Researcher: A phenylalanine on a loop marks this site on an archaeal DUF371 domain-containing protein. The target sequence is: MEITIVGTGHKNINATHKTTLEITKEPYLTPTGDCIVGINIDKSMVDFSEEIREKIRSSDKIIVEIIVGDLKETIVGKGHKDLILNHPTDIVIRKSNFICPRTLIINADKSANDLNREIVERLKKGENLIFKIIIL

The starting nanobody, numbered sequentially along its chain, is: QVQLQESGGGLVQAGGSLRLSCAASGRTFGIRDMAWFRQTPGKEREFVAAIDLRSGITLYADSVKGRLTISRGNAKNTVSLQMNVLKPDDTAVYYCAAHTLRDDDRGDYWGQGTQVTVSS

Computed backbone of the complex, before any changes:
């Protein structure tokens, strides 16, 4: 099962946050948004079907692919039974176990700081991002 | 650094109510999410409730829905947990947690916890 989300880069993307990675529907980004790697996303967790939400909650392995042009980063984490998965604007990947309304997956192996810097440089130029969620 | 201080714990009879509070101090700029977790002896710490401080959107564990309510407090970077219709199995140490958007090596901060004891 697979969900594809499309967003855009922004000149203020730093991608330096050591524990999280975020994409958002918001159209703006200030230089202090260290976790955000994509803005203006076309859908958020509010747009998920309940079938998708249940599969995420019950999965111990979820793969996220971040694709910018011909470059790809792969992130692996897991769901949790208490995730609500309906936030209207924000999607957050967390290395920790911290759960909040914005959380998609926990115990991820990568955060914004772990992204290939070539991907980050292309995002800073405003290139599009594909955020693909793969539930096994 | 951020410090979190819980208050409001104590002893209460089953069916009673308590209100927990948590206040963040120190370098609090950038705190986006706050949450409550609880732990009983011999068990893993479990999620109770969380709030996105910017939007006010809340999240609850299934075991506490309808009985516990997380809300933003009157002071900045403060949350409360209203606990109603308490049961003996709600007995635990309750921990406040906060997450910051700033790149400062931690991401997550935890209080020292407050004991809640519910007697029959």
């Amino acid at each position: 099962m697979e969900i594809t989300i499309v967003g855009t880069g922004h000149k203020n993307i730093n991608a330096t946050h050591k524990t999280t990675l975020e994409i958002t529907k918001e159209p703006y980004l200030t230089p202090t948004g260290d976790c955000i790697v994509g803005i203006n996303i076309d859908k958020s967790m509010v747009d998920f079907s309940e079938e998708i939400r249940e599969k995420i909650r019950s999965s111990d392995k979820i793969i996220v692919e971040i694709i910018v042009g011909d470059l790809k980063e792969t992130i692996v984490g897991k769901g949790h039974k208490d995730l609500i998965l309906n936030h209207p604007t924000d999607i957050v990947i967390r290395k920790s176990n911290f759960i909040c309304p914005r959380t998609l997956i926990i115990n991820a192996d990568k955060s914004a700081n772990d992204l290939n810097r070539e991907i980050v440089e292309r995002l800073k130029k405003g290139e599009n991002l594909i955020f693909k969620i793969i539930i096994l | 650094q951020v410090q979190l201080q819980e208050s409001g714990g104590g002893l209460v009879q089953a069916g009673g109510s308590l209100r927990l509070s948590c206040a963040a101090s120190g370098r609090t700029f950038g705190i986006r999410d706050m949450a409550w977790f609880r732990q009983t002896p011999g068990k893993e710490r479990e999620f109770v409730a969380a709030i996105d401080l910017r939007s006010g959107i809340t999240l609850y564990a299934d075991s506490v829905k309808g009985r516990l309510t997380i809300s933003r407090g009157n002071a900045k970077n403060t949350v409360s947990l209203q606990m109603n219709v308490l049961k003996p199995d709600d007995t635990a140490v309750y921990y406040c947690a906060a997450h910051t958007l700033r790149d400062d090596d931690r991401g997550d901060y935890w209080g020292q916890g407050t004991q809640v004891t519910v007697s029959s």

What do T100S, L101R and D103S do in its CDR3?

Modeller: All structures and outcomes here are predictions, untested by experiment. Computed binding goes up, so this mutant becomes the parent, the design that new mutations build on. Binder L101 only grazes the target, whereas R101 forms salt bridges with target E22 and D90 and a backbone hydrogen bond with target D34. Both serines preserve existing contacts, so charge pairing is the likeliest cause, though it is not isolated.

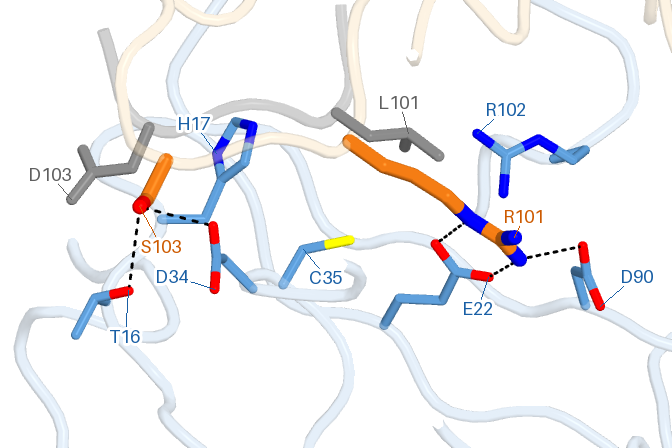
L101R and D103S near target E22, D34 and D90, with old side chains gray, new ones orange and target residues blue. Only one of the repeated predictions is pictured each time, with dashes for its possible hydrogen bonds; the text goes by what most predictions agree on, which may be fewer bonds.

Researcher: And D52V with T58N, in CDR2?

Modeller: Computed binding goes down sharply. Valine rests against target H87 and P88 but cannot replace aspartate's hydrogen bond to that histidine, and N58 finds no lasting partner. The nanobody shifts, breaking the salt bridge from its D33 to target R94.

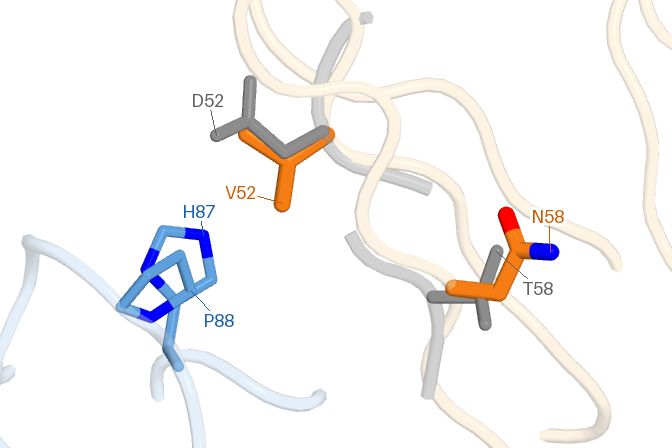
D52V and T58N near target H87 and P88, with the old binder laid onto the new pose.

Researcher: What about F29D in CDR1 with D108E in CDR3?

Modeller: Computed binding goes up, making this the parent. Neither residue at 29 holds a steady contact. E108 keeps the hydrogen bond to target S96 and packing against target F98, but loses a salt bridge to target R94. Binder S103 and R106 gain contacts with target H17 and T19, respectively, though the contacts do not clearly explain the improvement.

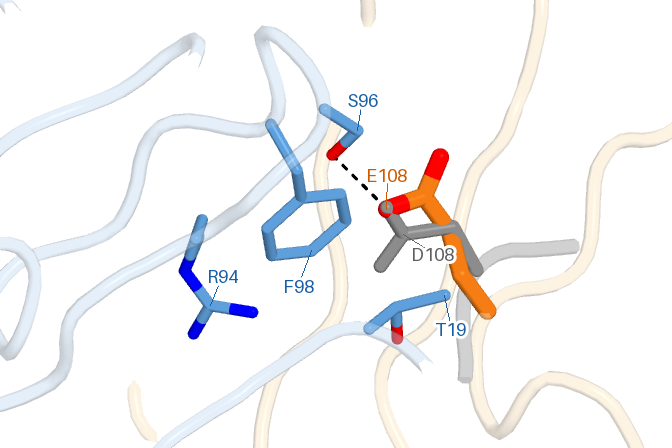
D108E with target T19, R94, S96 and F98.

Researcher: How does D52S with R101Y fare?

Modeller: It sends computed binding far down. S52 lets go of target H87. Tyrosine lies against target T32, G33 and C35 but, being neutral, cannot make arginine's salt bridges to the target's acidic cluster of E22, E26 and D90. The pose also moves, separating binder D33 from target R94.

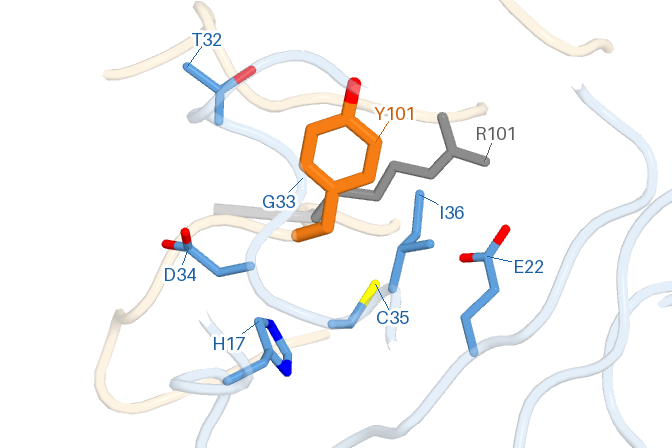
R101Y beside target E22, T32, G33 and C35.

Researcher: What happens with R54I in CDR2 and S100V?

Modeller: Computed binding goes down. Position 54 gives up only glancing contacts, and V100 keeps the backbone hydrogen bond to target H17. Neighbouring R101 loses its backbone bond to target D34, so perhaps the branched valine distorts the loop.

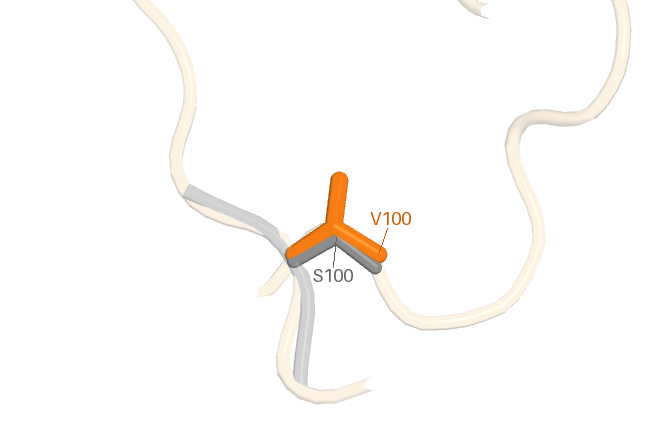
S100V, with no target residue close enough to draw.

Researcher: And R101Y with R102S?

Modeller: This mutant takes computed binding down. Y101 merely rests against target T32, without the salt bridges or backbone bond. Binder position 102 skims the surface before and after, which points to 101 as the likelier cause.

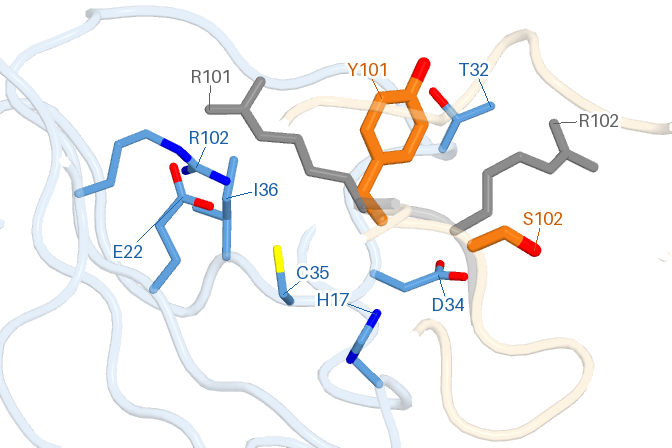
R101Y and R102S near target H17, E22, T32 and D34.

Researcher: What of R32L in CDR1 with R101D?

Modeller: Computed binding goes down. L32 still touches the target's own R102 but loses the salt bridge to target D90. D101 keeps only the backbone bond to target D34, and its negative charge probably suits the acidic cluster poorly.

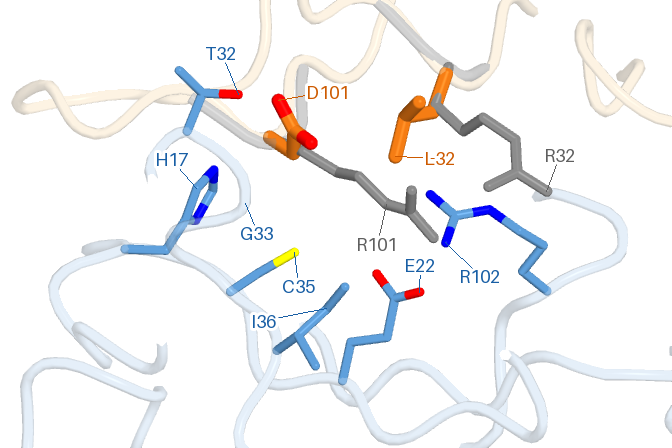
R101D and R32L near target E22, C35 and R102.

Researcher: Suppose R101L, S103D and E108D restore three starting residues?

Modeller: Computed binding moves down. L101 loses the salt bridges, and D103 the hydrogen bonds to target D34. D108 regains its bridge to target R94, apparently too little to compensate.

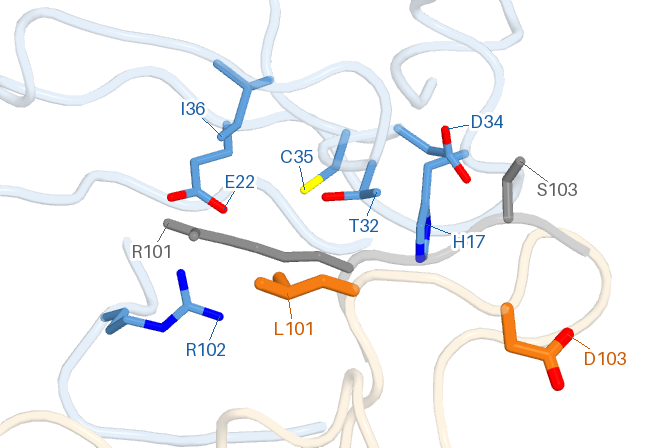
R101L and S103D beside target H17, E22 and D34.

Researcher: What do R32S and, in CDR3, G107N do?

Modeller: They drive computed binding steeply down. S32 hydrogen-bonds to target R102 but loses its salt bridge to target D90, while binder R54 gains one. N107 adds a hydrogen bond to target T19 as binder R106 loses its own. The loss of arginine's charge or of glycine's flexibility could be responsible.

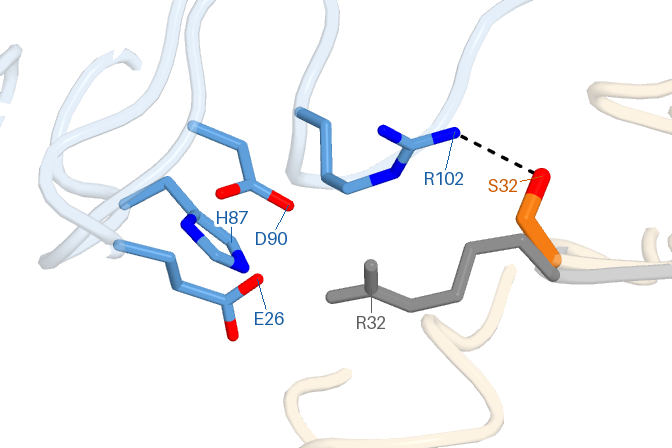
R32S with target E26, H87, D90 and R102.

Researcher: And D33E in CDR1 with S103R?

Modeller: Computed binding goes down. E33 retains the salt bridges to target R94 and R102. R103 keeps the backbone bond to target D34 but drops serine's additional hydrogen bond there, and binder R101 loses target E26. The longer side chains may fit less well.

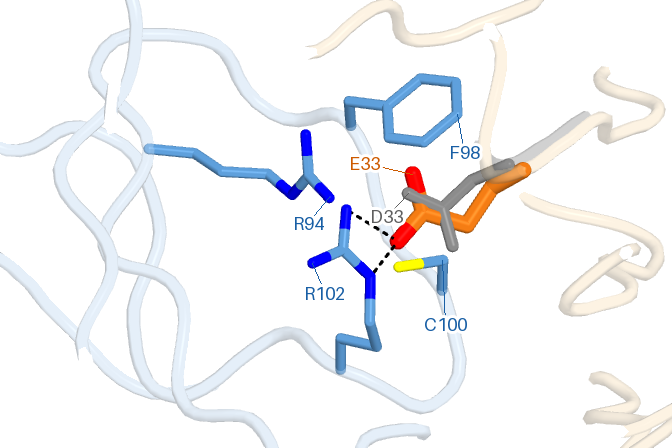
D33E among target R94, F98, C100 and R102.

Researcher: What comes of R32E with H99W, in CDR3?

Modeller: Together they bring computed binding down. E32 swaps a salt bridge with target D90 for one with target R102. Tryptophan adds packing against target H17 and C35, but binder R101 loses its bonds to target E22, E26 and D34. The bulky ring may be displacing it.

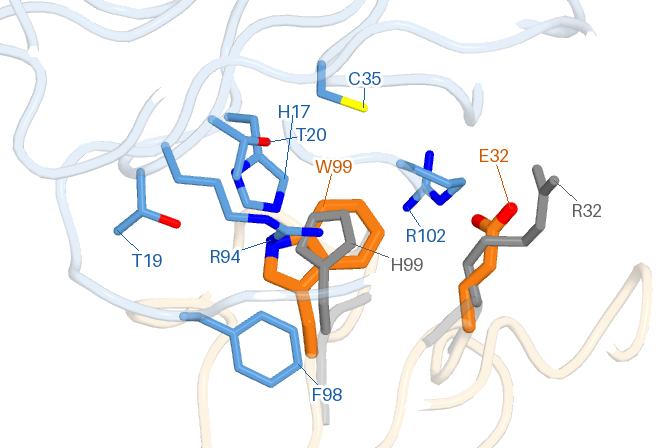
H99W and R32E near target H17, C35, F98 and R102.

Researcher: What if D33E comes with R106L, in CDR3?

Modeller: Computed binding goes down a long way. Yet E33 keeps both salt bridges, and L106 keeps the backbone bond to target T19 while adding packing there. The contacts leave this drop unexplained.

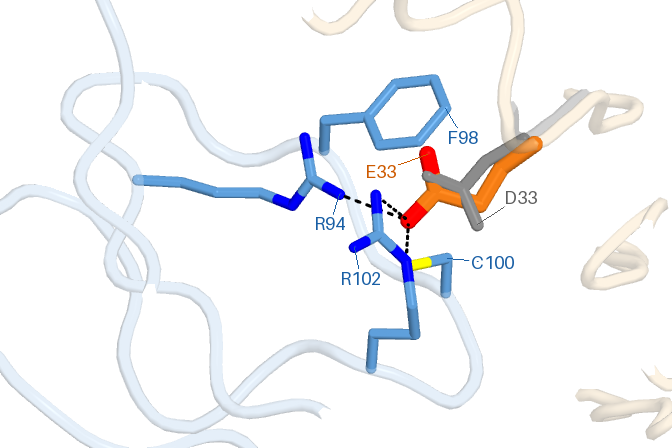
D33E beside target R94, F98, C100 and R102.

Researcher: How about H99S with R106G?

Modeller: Computed binding goes up, and this mutant is now the parent. Serine gives up histidine's contacts with target T20 and R102, but hydrogen-bonds to target R94 and stays against F98. G106 retains the bond to target T19, which needs no side chain. Smaller residues may let the loop settle, though neither mutation can be credited alone.

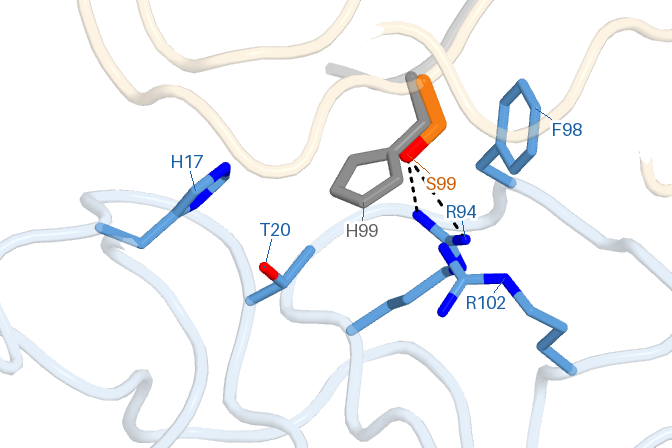
H99S with target T20, R94, F98 and R102.

Researcher: And A50D in CDR2 with R102H?

Modeller: That pair pushes computed binding far down. H102 reproduces arginine's contacts with target H17 and T32. D50 puts a charge against the target's largely nonpolar C100 and P101, probably at the cost of shedding water, and binder D33 loses its bridge to target R94.

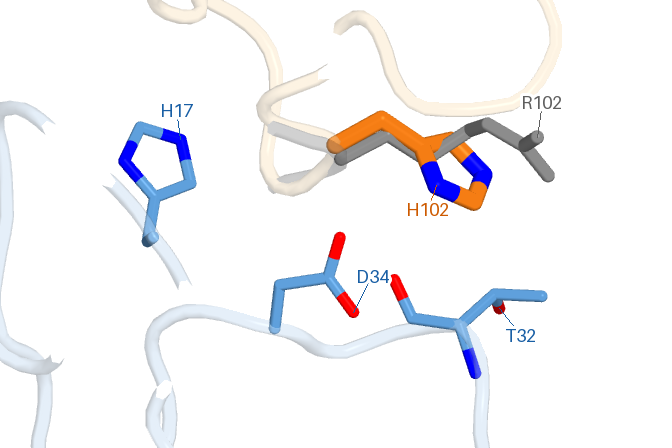
R102H near target H17, T32 and D34.

Researcher: What do R32H and D52L do?

Modeller: Computed binding goes down steeply. Histidine loses the salt bridges to target E26 and D90. Leucine lies against target C100, P101 and R102 but cannot hydrogen-bond to H87. Either lost polar link could matter.

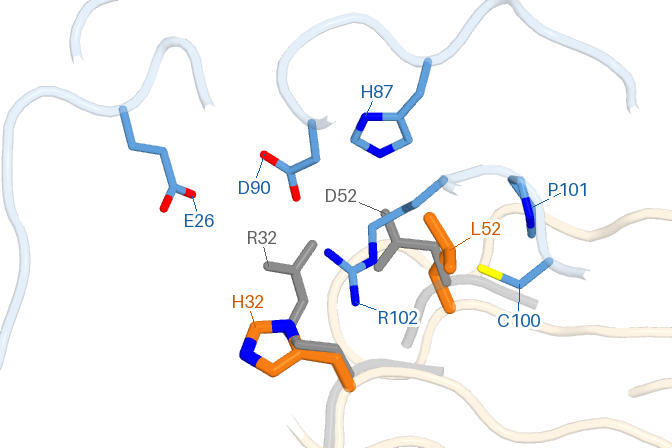
D52L and R32H near target E26, H87, D90 and R102.

Researcher: And R32W with A50V?

Modeller: With these, computed binding goes sharply down. W32 keeps packing against target R102 but forms no salt bridges. V50 adds contact with target F98 while binder D52 loses target H87, hinting that extra bulk nudges CDR2 aside.

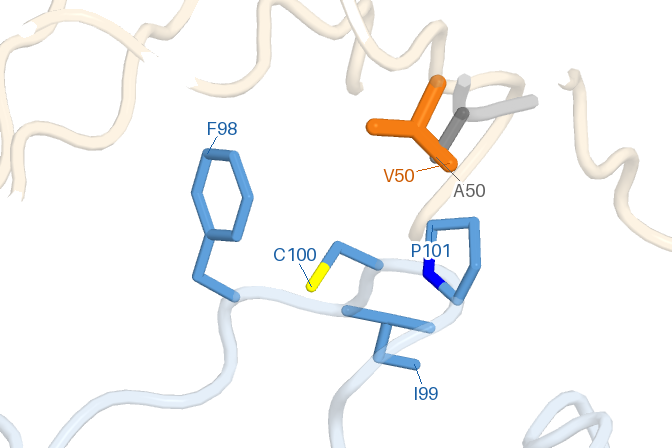
A50V beside target F98, I99, C100 and P101.

Researcher: How does A50L with S103Y fare?

Modeller: Computed binding is about level, so the parent stays. Leucine reaches target P101, and tyrosine trades serine's hydrogen bonds to the backbone of target T16 and K18 for packing against K18. The pose shifts, with binder D33 losing target R94 and binder R32 gaining a hydrogen bond to target T89. Gains and losses may cancel.

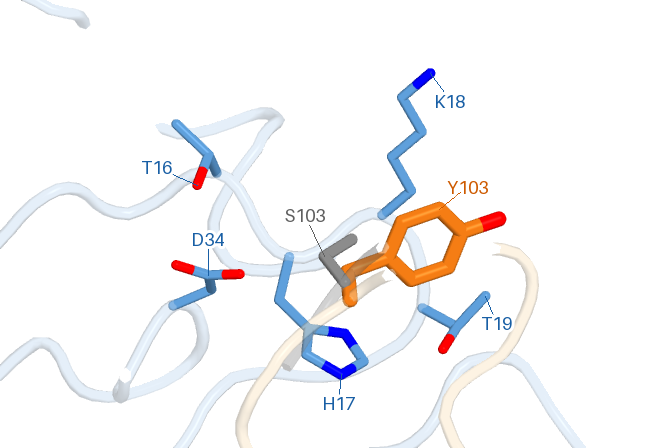
S103Y with target T16, H17, K18 and D34.

Researcher: What about D33V, A50L and S99I?

Modeller: Computed binding goes far down. V33 cannot form the salt bridges to target R94 and R102, I99 loses the hydrogen bond to R94, and L50 touches target P101 instead of C100. The nanobody moves, and its R32 loses target D90. Depriving the target's arginines of polar partners probably contributes.

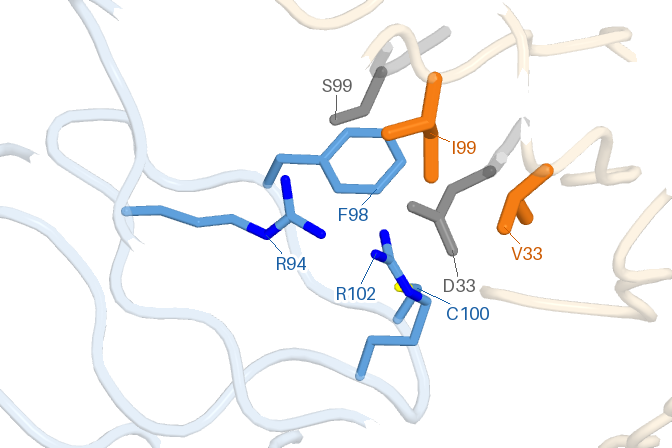
D33V and S99I near target R94, F98, C100 and R102.

Researcher: Which design comes out best?

Modeller: The one carrying F29D, H99S, T100S, L101R, D103S, R106G and D108E. Its computed binding is far above the start's, with a confidently modelled interface. Its sequence is: QVQLQESGGGLVQAGGSLRLSCAASGRTDGIRDMAWFRQTPGKEREFVAAIDLRSGITLYADSVKGRLTISRGNAKNTVSLQMNVLKPDDTAVYYCAASSRRSDDGGEYWGQGTQVTVSS

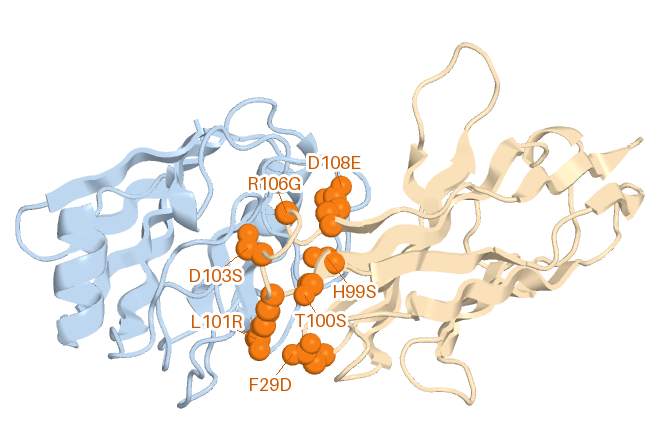
The final complex, with the target pale blue, the binder pale orange and side chains that differ from the start as orange spheres.

Researcher: So what does this target want from a binder?

Modeller: The predictions favor matched charges around a nonpolar patch. Binder arginines at 101 and 32 serve the target's acidic cluster of E22, E26 and D90. Aspartate at 33 pairs with target R94 and R102, and aspartate at 52 hydrogen-bonds to target H87. Binder A35, F37, F47, A50, I57, L59 and A97 cover the target loop from F98 to P101.

In CDR3 they favor serines at 99, 100 and 103, glycine at 106 and glutamate at 108, though each is supported only in combination. They disfavor removing the charges at 32, 33, 52 or 101, lengthening D33, putting an acid at 50, or placing a bulky hydrophobic side chain at 99.